# A nanobody against Neisseriaceae trigger factor

The target was trigger factor from Neisseriaceae, possibly a single domain of it: MNKPWAFNDLHGFKDFVVFVQLCAPNNFPVYEDEPPEYRWTFEKAFHDLRLGLDMAVEEKGAKPVFEQCKQLVDKAYQHYEAGEEDEGWYTLEEVHKLLKKVRTQ

The starting nanobody, numbered sequentially along its chain, was: QGQLVESGGGLVQPGGSLRLSCADAGSMFFMYAMAWYRQAPGKERELVARILPRGYAKYADFVKGRFTISRDNAKSTLYLQMNSLKPEDTAMYYCARELRNRRDDYTYWGQGTRVTVSA

Here is the predicted structure of the unmutated complex.
């Protein structure tokens, strides 16, 4: 299982959700001389969103909010695949709002 | 939005060392390429080193072997370890936060920290 590099706890994961909102589906950063395996892609970003929810469960324990967020991430993915970018964005906004209700230390 | 604040500059003898820091008070530090630039009086600002979000680093030819750029994404902080300093390294050193994607080519600059290397 590949580890996400952009965050290592729930606090950082909340910011990563916003990053995906800003960049999905096809506006992820591309830097000169960056090895291709380092690039963000739509698929990599959503893979990391799912891993981040697993990490949140590990950090805070199983909670209904995390299961709800997993369903919403899948819904956002489907919206983006269907070309429904506004709907994808609003779905990820709901994920972010739900995660903000979970306190970090 | 977040401000970049450099620190660690100062006066040092030739051959000495300094460690520069740049704290990013903003959010999402992990998404940016970060760089150090420098500007000596009367000269153009020039790239010293750049480090990509995942740690891939590149250096200007004049710096190779003497300076090391690094970043701590958890602390939103960029570093430059400067060894074997020469009088020619005297300059104002600027932290830069860079974003490139399909729509944007954006650089946000810190206010700088002064490095003086005097014989």
């Amino acid at each position: 299982m590949n580890k996400p590099w952009a965050f290592n706890d729930l606090h950082g994961f909340k910011d990563f959700v916003v990053f995906v909102q800003l960049c999905a589906p096809n506006n992820f950063p591309v830097y000169e001389d960056e090895p291709p395996e380092y690039r963000w892609t739509f698929e990599k970003a959503f893979h990391d969103l799912r891993l981040g929810l697993d990490m949140a469960v590990e950090e805070k324990g199983a909670k209904p909010v995390f299961e709800q967020c997993k369903q919403l991430v899948d819904k956002a993915y489907q919206h983006y695949e269907a070309g429904e970018e506004d709907e994808g964005w609003y779905t990820l906004e709901e994920v972010h709002k739900l995660l903000k209700k979970v306190r970090t230390q | 939005q977040g401000q970049l604040v450099e620190s660690g500059g100062g006066l040092v003898q030739p051959g000495g060392s300094l460690r520069l820091s740049c704290a990013d008070a903003g959010s999402m530090f992990f998404m940016y390429a970060m760089a150090w630039y420098r500007q000596a009086p009367g000269k153009e600002r020039e790239l010293v080193a750049r480090i990509l979000p995942r740690g891939y680093a590149k250096y200007a030819d004049f710096v190779k072997g003497r300076f090391t750029i690094s970043r701590d994404n958890a602390k939103s902080t960029l570093y430059l370890q400067m060894n074997s300093l020469k009088p020619e390294d005297t300059a104002m050193y600027y932290c830069a936060r860079e974003l490139r994607n399909r729509r944007d080519d954006y650089t946000y600059w810190g206010q700088g920290t002064r490095v003086t290397v005097s014989a």

All structures and shifts in binding described here were computational predictions, and none was confirmed by measurement.

## The CDR2 and CDR3 loops

Candidate 1 combined R54T and R103D, and with them the binder was predicted to hold the target about as tightly as before. Binder R54 had rested against target W5 and Y38 and hydrogen-bonded to the backbone of E37 and Y38. Threonine kept only the aromatic contacts. Binder D103 merely grazed target N27, where arginine had packed, and binder P53 lost target W5 and Y31. The starting design remained the incumbent, the best so far.

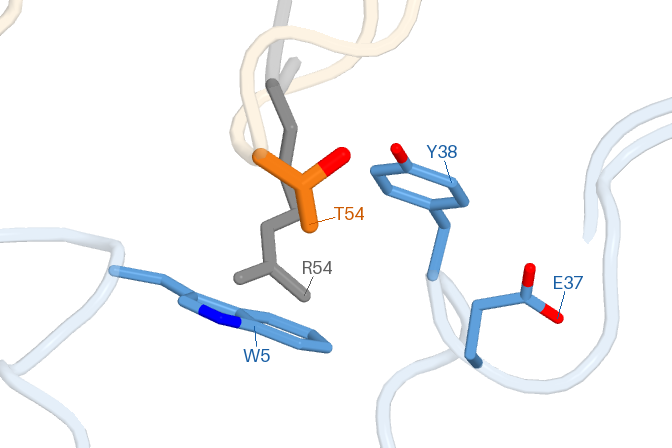
R54T near target W5, E37 and Y38, with the old side chain gray, the new one orange and target residues blue. Here and below, any dashes link polar atoms that lie close in one sampled model; some don't hold up in repeat predictions, and the text doesn't count them.

For candidate 2, R100K, the computed result was tighter binding. Lysine, like arginine, lay against target Y31 and shared a backbone-to-backbone hydrogen bond with target V30. Charge and contacts were unchanged, leaving the gain unexplained. This candidate became the incumbent.

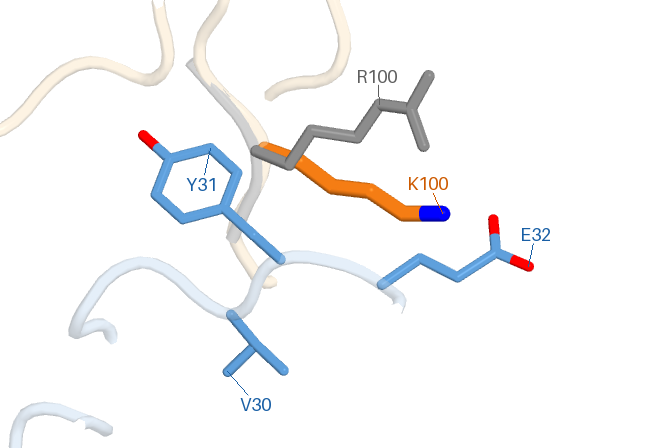
R100K beside target V30, Y31 and E32.

## The target's F19 helix and Y31 loop

When M28F was made in candidate 3, predicted binding went down. In CDR1, M28 had nestled against V18, F19 and L22, a hydrophobic face of a target helix. A rigid ring may have fitted there less easily than flexible methionine, but the candidate could not be placed reliably on the target. M28 stayed.

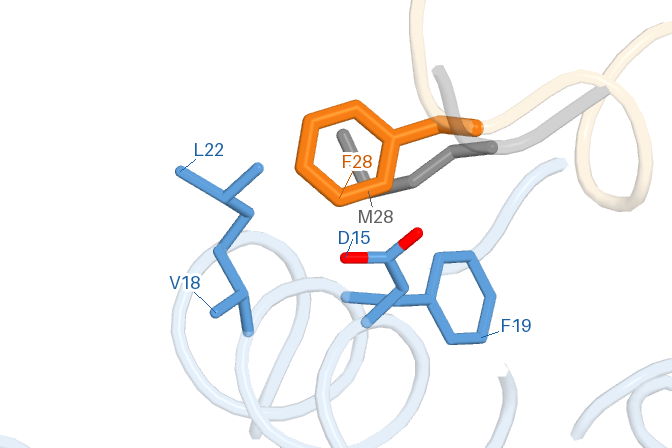
M28F near target D15, V18, F19 and L22.

With K100S, R102K and D104I, candidate 4 was predicted to bind far less tightly. In the incumbent, the backbones of K100 and R102 hydrogen-bonded to target V30 and N27 respectively, while D104 had no steady partner. Serine may have been too short to replace lysine against target Y31, but no dependable complex emerged and no change was isolated. All were discarded.

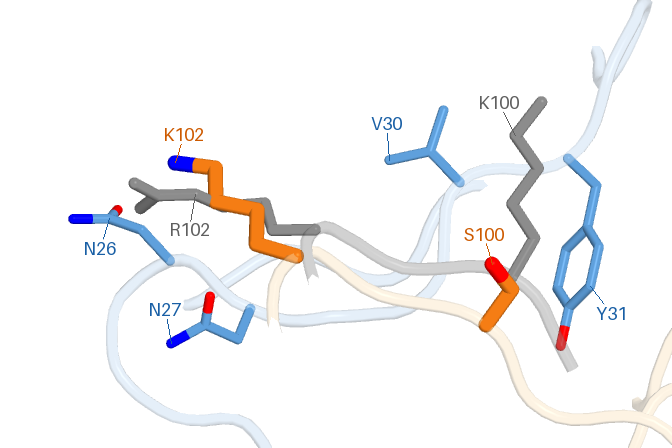
K100S and R102K beside target N26, N27, V30 and Y31.

For candidate 5, Y32F, A33W and L99R, the computation gave much weaker binding. Binder A33 had sat against target Y31 and bonded to it through the backbone, binder Y32 had only brushed it, and binder L99 had touched target P29. Tryptophan might have crowded the tyrosine, or arginine might have put a charge on a nonpolar patch. No trustworthy structure was available to decide, and the incumbent stood.

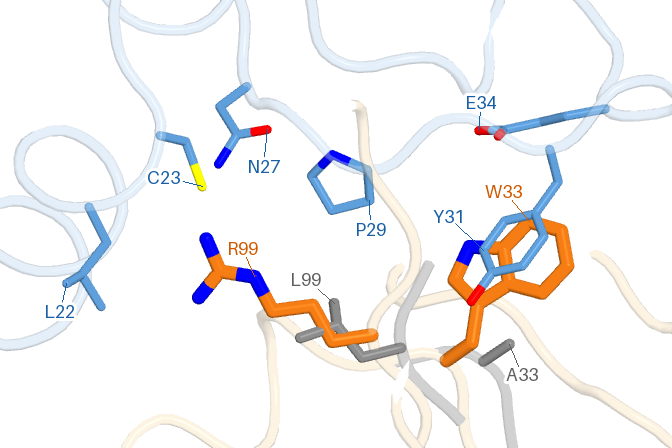
A33W and L99R among target L22, C23, N27, P29, Y31 and E34.

When P53M and R54T were made in candidate 6, predicted binding went up. Binder P53 had touched target W5 and Y31, whereas methionine reached F19 and W40. Binder T54 kept target W5 and exchanged Y38 for W40. CDR1 adjusted too: M31 gained target L22, M28 lost target F19, and F30 lost target A6 and F16.

A pliable nonpolar chain among aromatic rings was a plausible source of the gain, although P53M was never tried alone. Both changes entered the incumbent, joining K100.

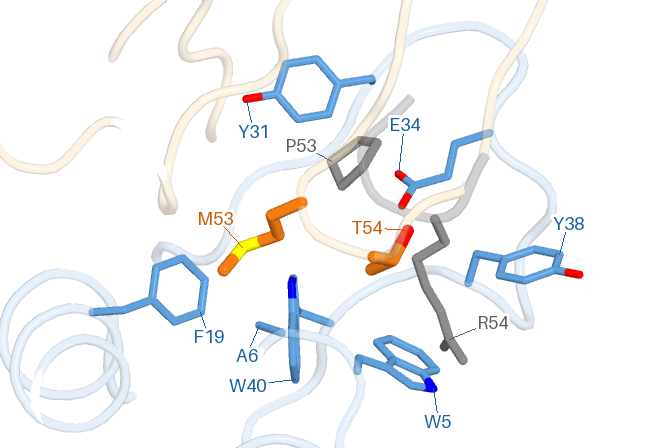
P53M and R54T among target W5, F19, Y31, Y38 and W40.

## CDR1 along the target helix

With F30M and M31I, candidate 7 was expected to bind less tightly. Binder position 30 moved from target D15 to A6 and F7, and binder I31 kept target F19 but lost L22, perhaps because branched isoleucine has less reach than methionine. Binder M28 picked up target D15 and binder R102 bonded to the backbone of target N26, yet the candidate was dropped.

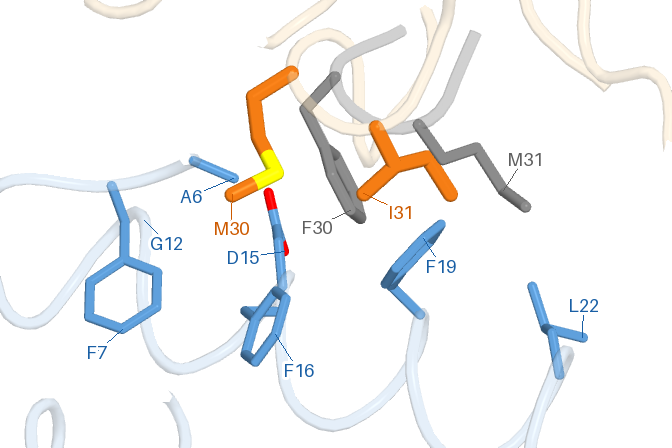
F30M and M31I near target A6, F7, D15, F19 and L22.

For candidate 8, M28F and F30M, the computed binding was far weaker. Binder position 28 traded target V18 and L22 for D15, probably a poorer partner for a nonpolar side chain, while binder M30 again met target A6 and F7. Binder M31 also lost target L22, and binder T54 lost target W40. The incumbent was retained.

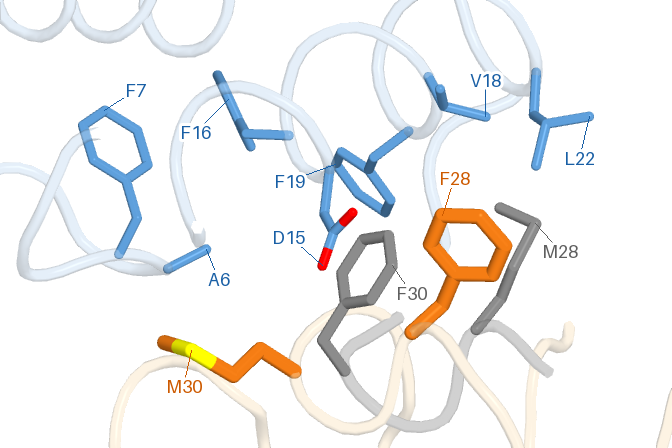
M28F and F30M near target A6, F7, D15, V18 and L22.

When M31I was made alone in candidate 9, predicted binding fell. Isoleucine again touched target F19 without reaching L22, which supported the idea that reach mattered in this setting. New contacts from binder F30, M53 and N101, to target G12, A6 and N27 respectively, apparently did not compensate. The incumbent kept M31.

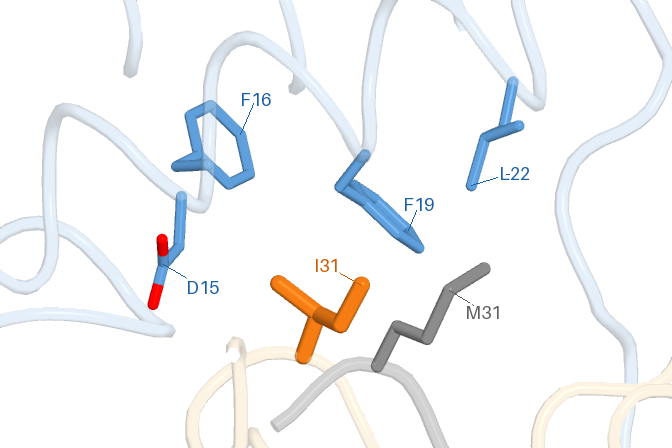
M31I beside target D15, F16, F19 and L22.

With F30M alone, candidate 10 was modelled as binding less tightly. Methionine lay against target D15 as phenylalanine had, and binder M28 joined it there. Farther off, binder T54 lost target W40, a possible cost, since the contact at the changed position explained little. The incumbent did not change.

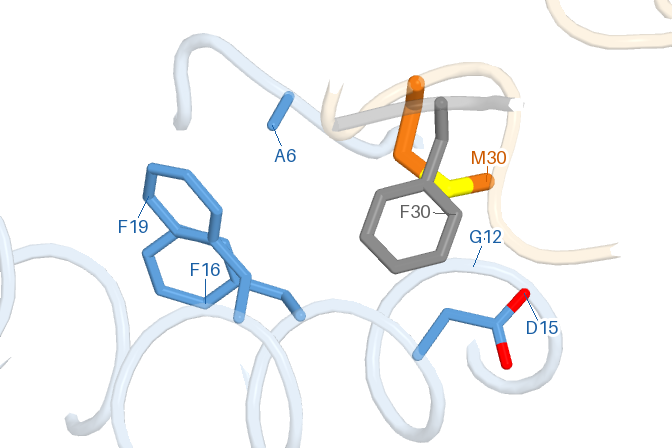
F30M among target A6, G12, D15, F16 and F19.

## Across the target's helix and adjoining loop

For candidate 11, L52M in CDR2, the computation gave weaker binding. Both leucine and methionine rested on target Y31 and E34, but binder T54 again parted from target W40. The branched shape of leucine may have seated CDR2 better, and L52 was kept.

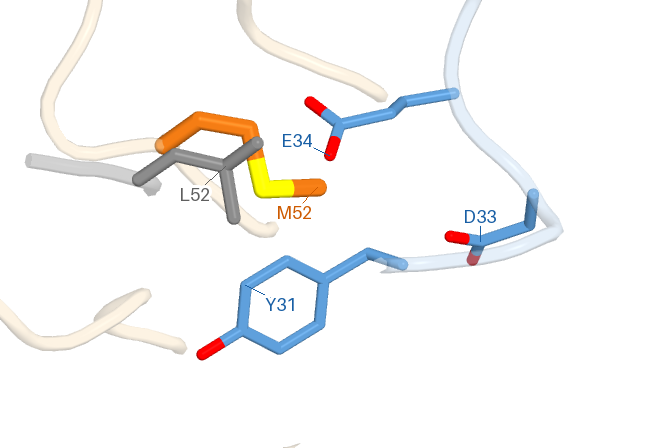
L52M beside target Y31, D33 and E34.

When M28F, F30M and L99F were made in candidate 12, predicted binding stayed about level. Binder F28 touched target D15 and V18, binder M30 touched target D15 and F16, and binder F99 kept target P29. Hydrogen bonding to target N27 passed from binder R102 to N101. The incumbent stayed, but the comparison with candidate 8 was useful: adding only L99F had erased a large predicted loss, perhaps by letting CDR1 settle differently.

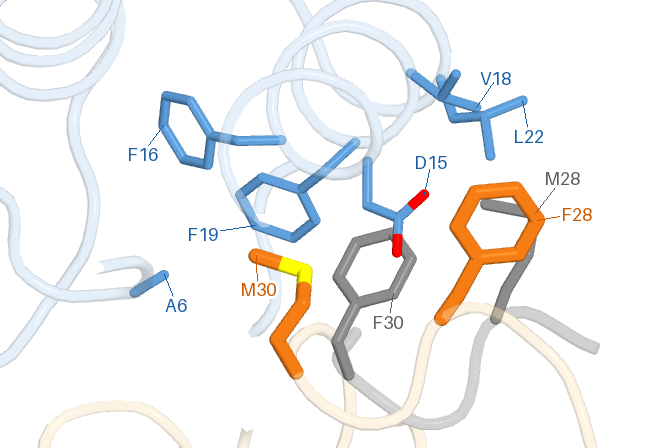
M28F and F30M near target D15, F16, V18, F19 and L22.

With L52R and N101Q, candidate 13 was predicted to bind much less tightly. Binder L52 had lain against target Y31 and E34, and binder N101 against target N27. Arginine might have seemed a good match for the acidic target D33 and E34, but a nearby opposite charge does not guarantee a fit. With no reliable model of the complex, the cause stayed open, and neither change was kept.

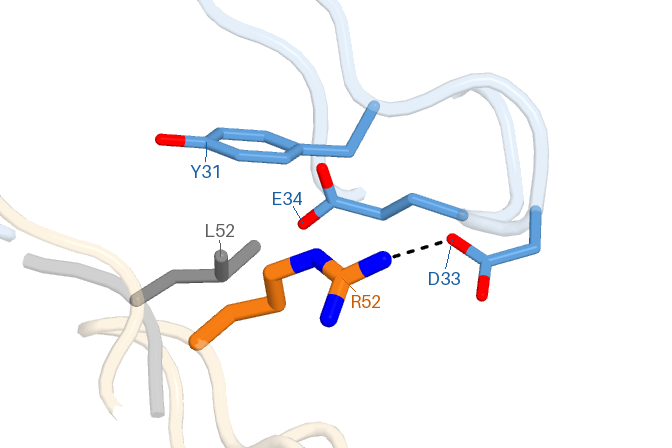
L52R beside target Y31, D33 and E34.

For candidate 14, F30M, M31I and L99F, the computed result was tighter binding. Binder F99 bridged target P29 in the loop and F19 in the helix, where leucine had touched only P29. Binder M30 spread over target A6, D15 and F16, and binder I31 held target F19, still without L22. Binder M53 added target A6 and F16, and binder M28 added target D15.

Only L99F separated this design from candidate 7, so in this background it turned a predicted loss into a gain. Its ring probably completed a hydrophobic cluster around target F19, although L99F was never tried by itself. All three changes passed into the new incumbent.

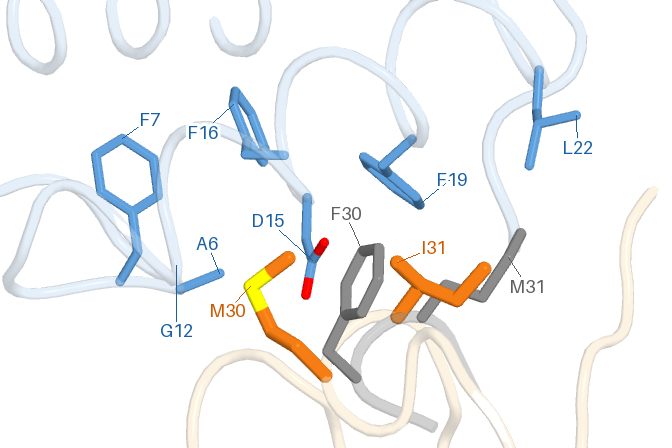
F30M and M31I near target A6, D15, F16, F19 and L22.

When M53P, T54K and N101T were made in candidate 15, predicted binding dropped sharply. Binder position 53 gave up target A6, F16, F19 and W40 for Y31, and position 54 left target W5 and W40 for Y38. Binder M28 and M30 also lost contacts with the helix. Binder T101 reached target F28 and P29, and binder R103 hydrogen-bonded to target N27, but the lost hydrophobic packing probably outweighed these additions. The incumbent stood.

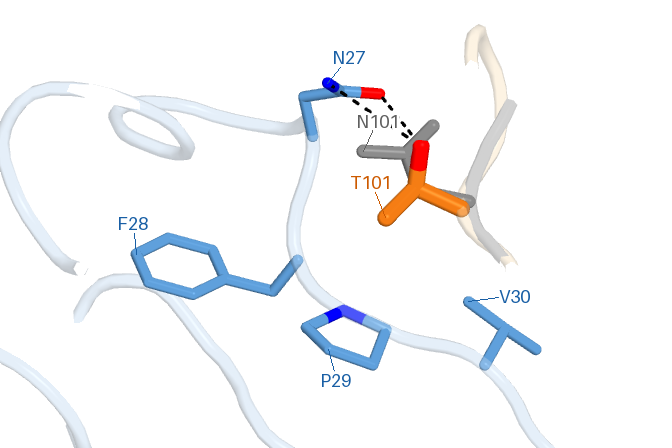
N101T beside target N27, F28, P29 and V30.

With A33I, K100R and R102N, candidate 16 was expected to bind far less tightly. Binder I33 still touched target Y31, and binder N102 still bonded to target N26 and N27. However, the backbone bond from binder position 100 switched from target V30 to Y31, while binder M53 and T54 lost target F16 and W40 respectively. Extra bulk at binder position 33 may have displaced the loops, though the changes were not separated and K100R also reversed an earlier predicted gain. None was adopted.

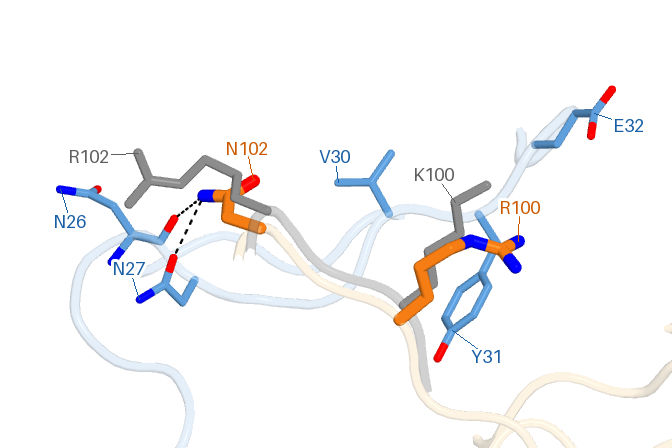
K100R and R102N beside target N26, N27, V30, Y31 and E32.

## The whole interface

The best design overall was candidate 14, carrying F30M, M31I, P53M, R54T, L99F and R100K. It was predicted to bind far better than the starting nanobody, with moderate confidence in the modelled interface.

Its sequence was: QGQLVESGGGLVQPGGSLRLSCADAGSMFMIYAMAWYRQAPGKERELVARILMTGYAKYADFVKGRFTISRDNAKSTLYLQMNSLKPEDTAMYYCAREFKNRRDDYTYWGQGTRVTVSA

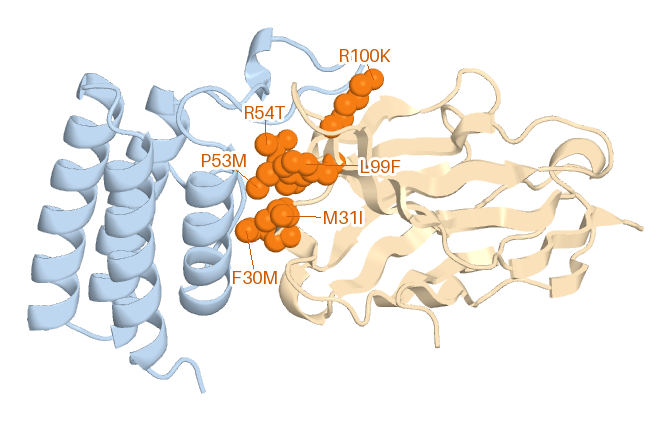
The final complex, with the target pale blue, the binder pale orange and side chains that differ from the start as orange spheres.

The predictions favored a binder that surrounded target F19 and its neighbours with nonpolar side chains from all three CDRs. That meant flexible methionine at binder position 53, reaching target A6, F16, F19 and W40, and an aromatic ring at 99, spanning target F19 and P29. Binder M28, M30 and I31 lined the helix, but M30 and I31 were favored only together with F99. The small binder T54 rested on target W5 and W40, and loss of the W40 contact repeatedly accompanied weaker predicted binding.

Along the target loop, the favored binder placed small A33, branched L52 and long K100 against target Y31. Hydrogen bonds from binder E98, K100, N101 and R102, all involving backbone atoms, tied CDR3 to target N26, N27, V30 and Y31.

The predictions argued against phenylalanine at binder position 28 and against replacing L52. Less certainly, because these changes came in combinations, they also disfavored enlarging A33, restoring P53, putting a charge at 99 or shortening K100 to serine.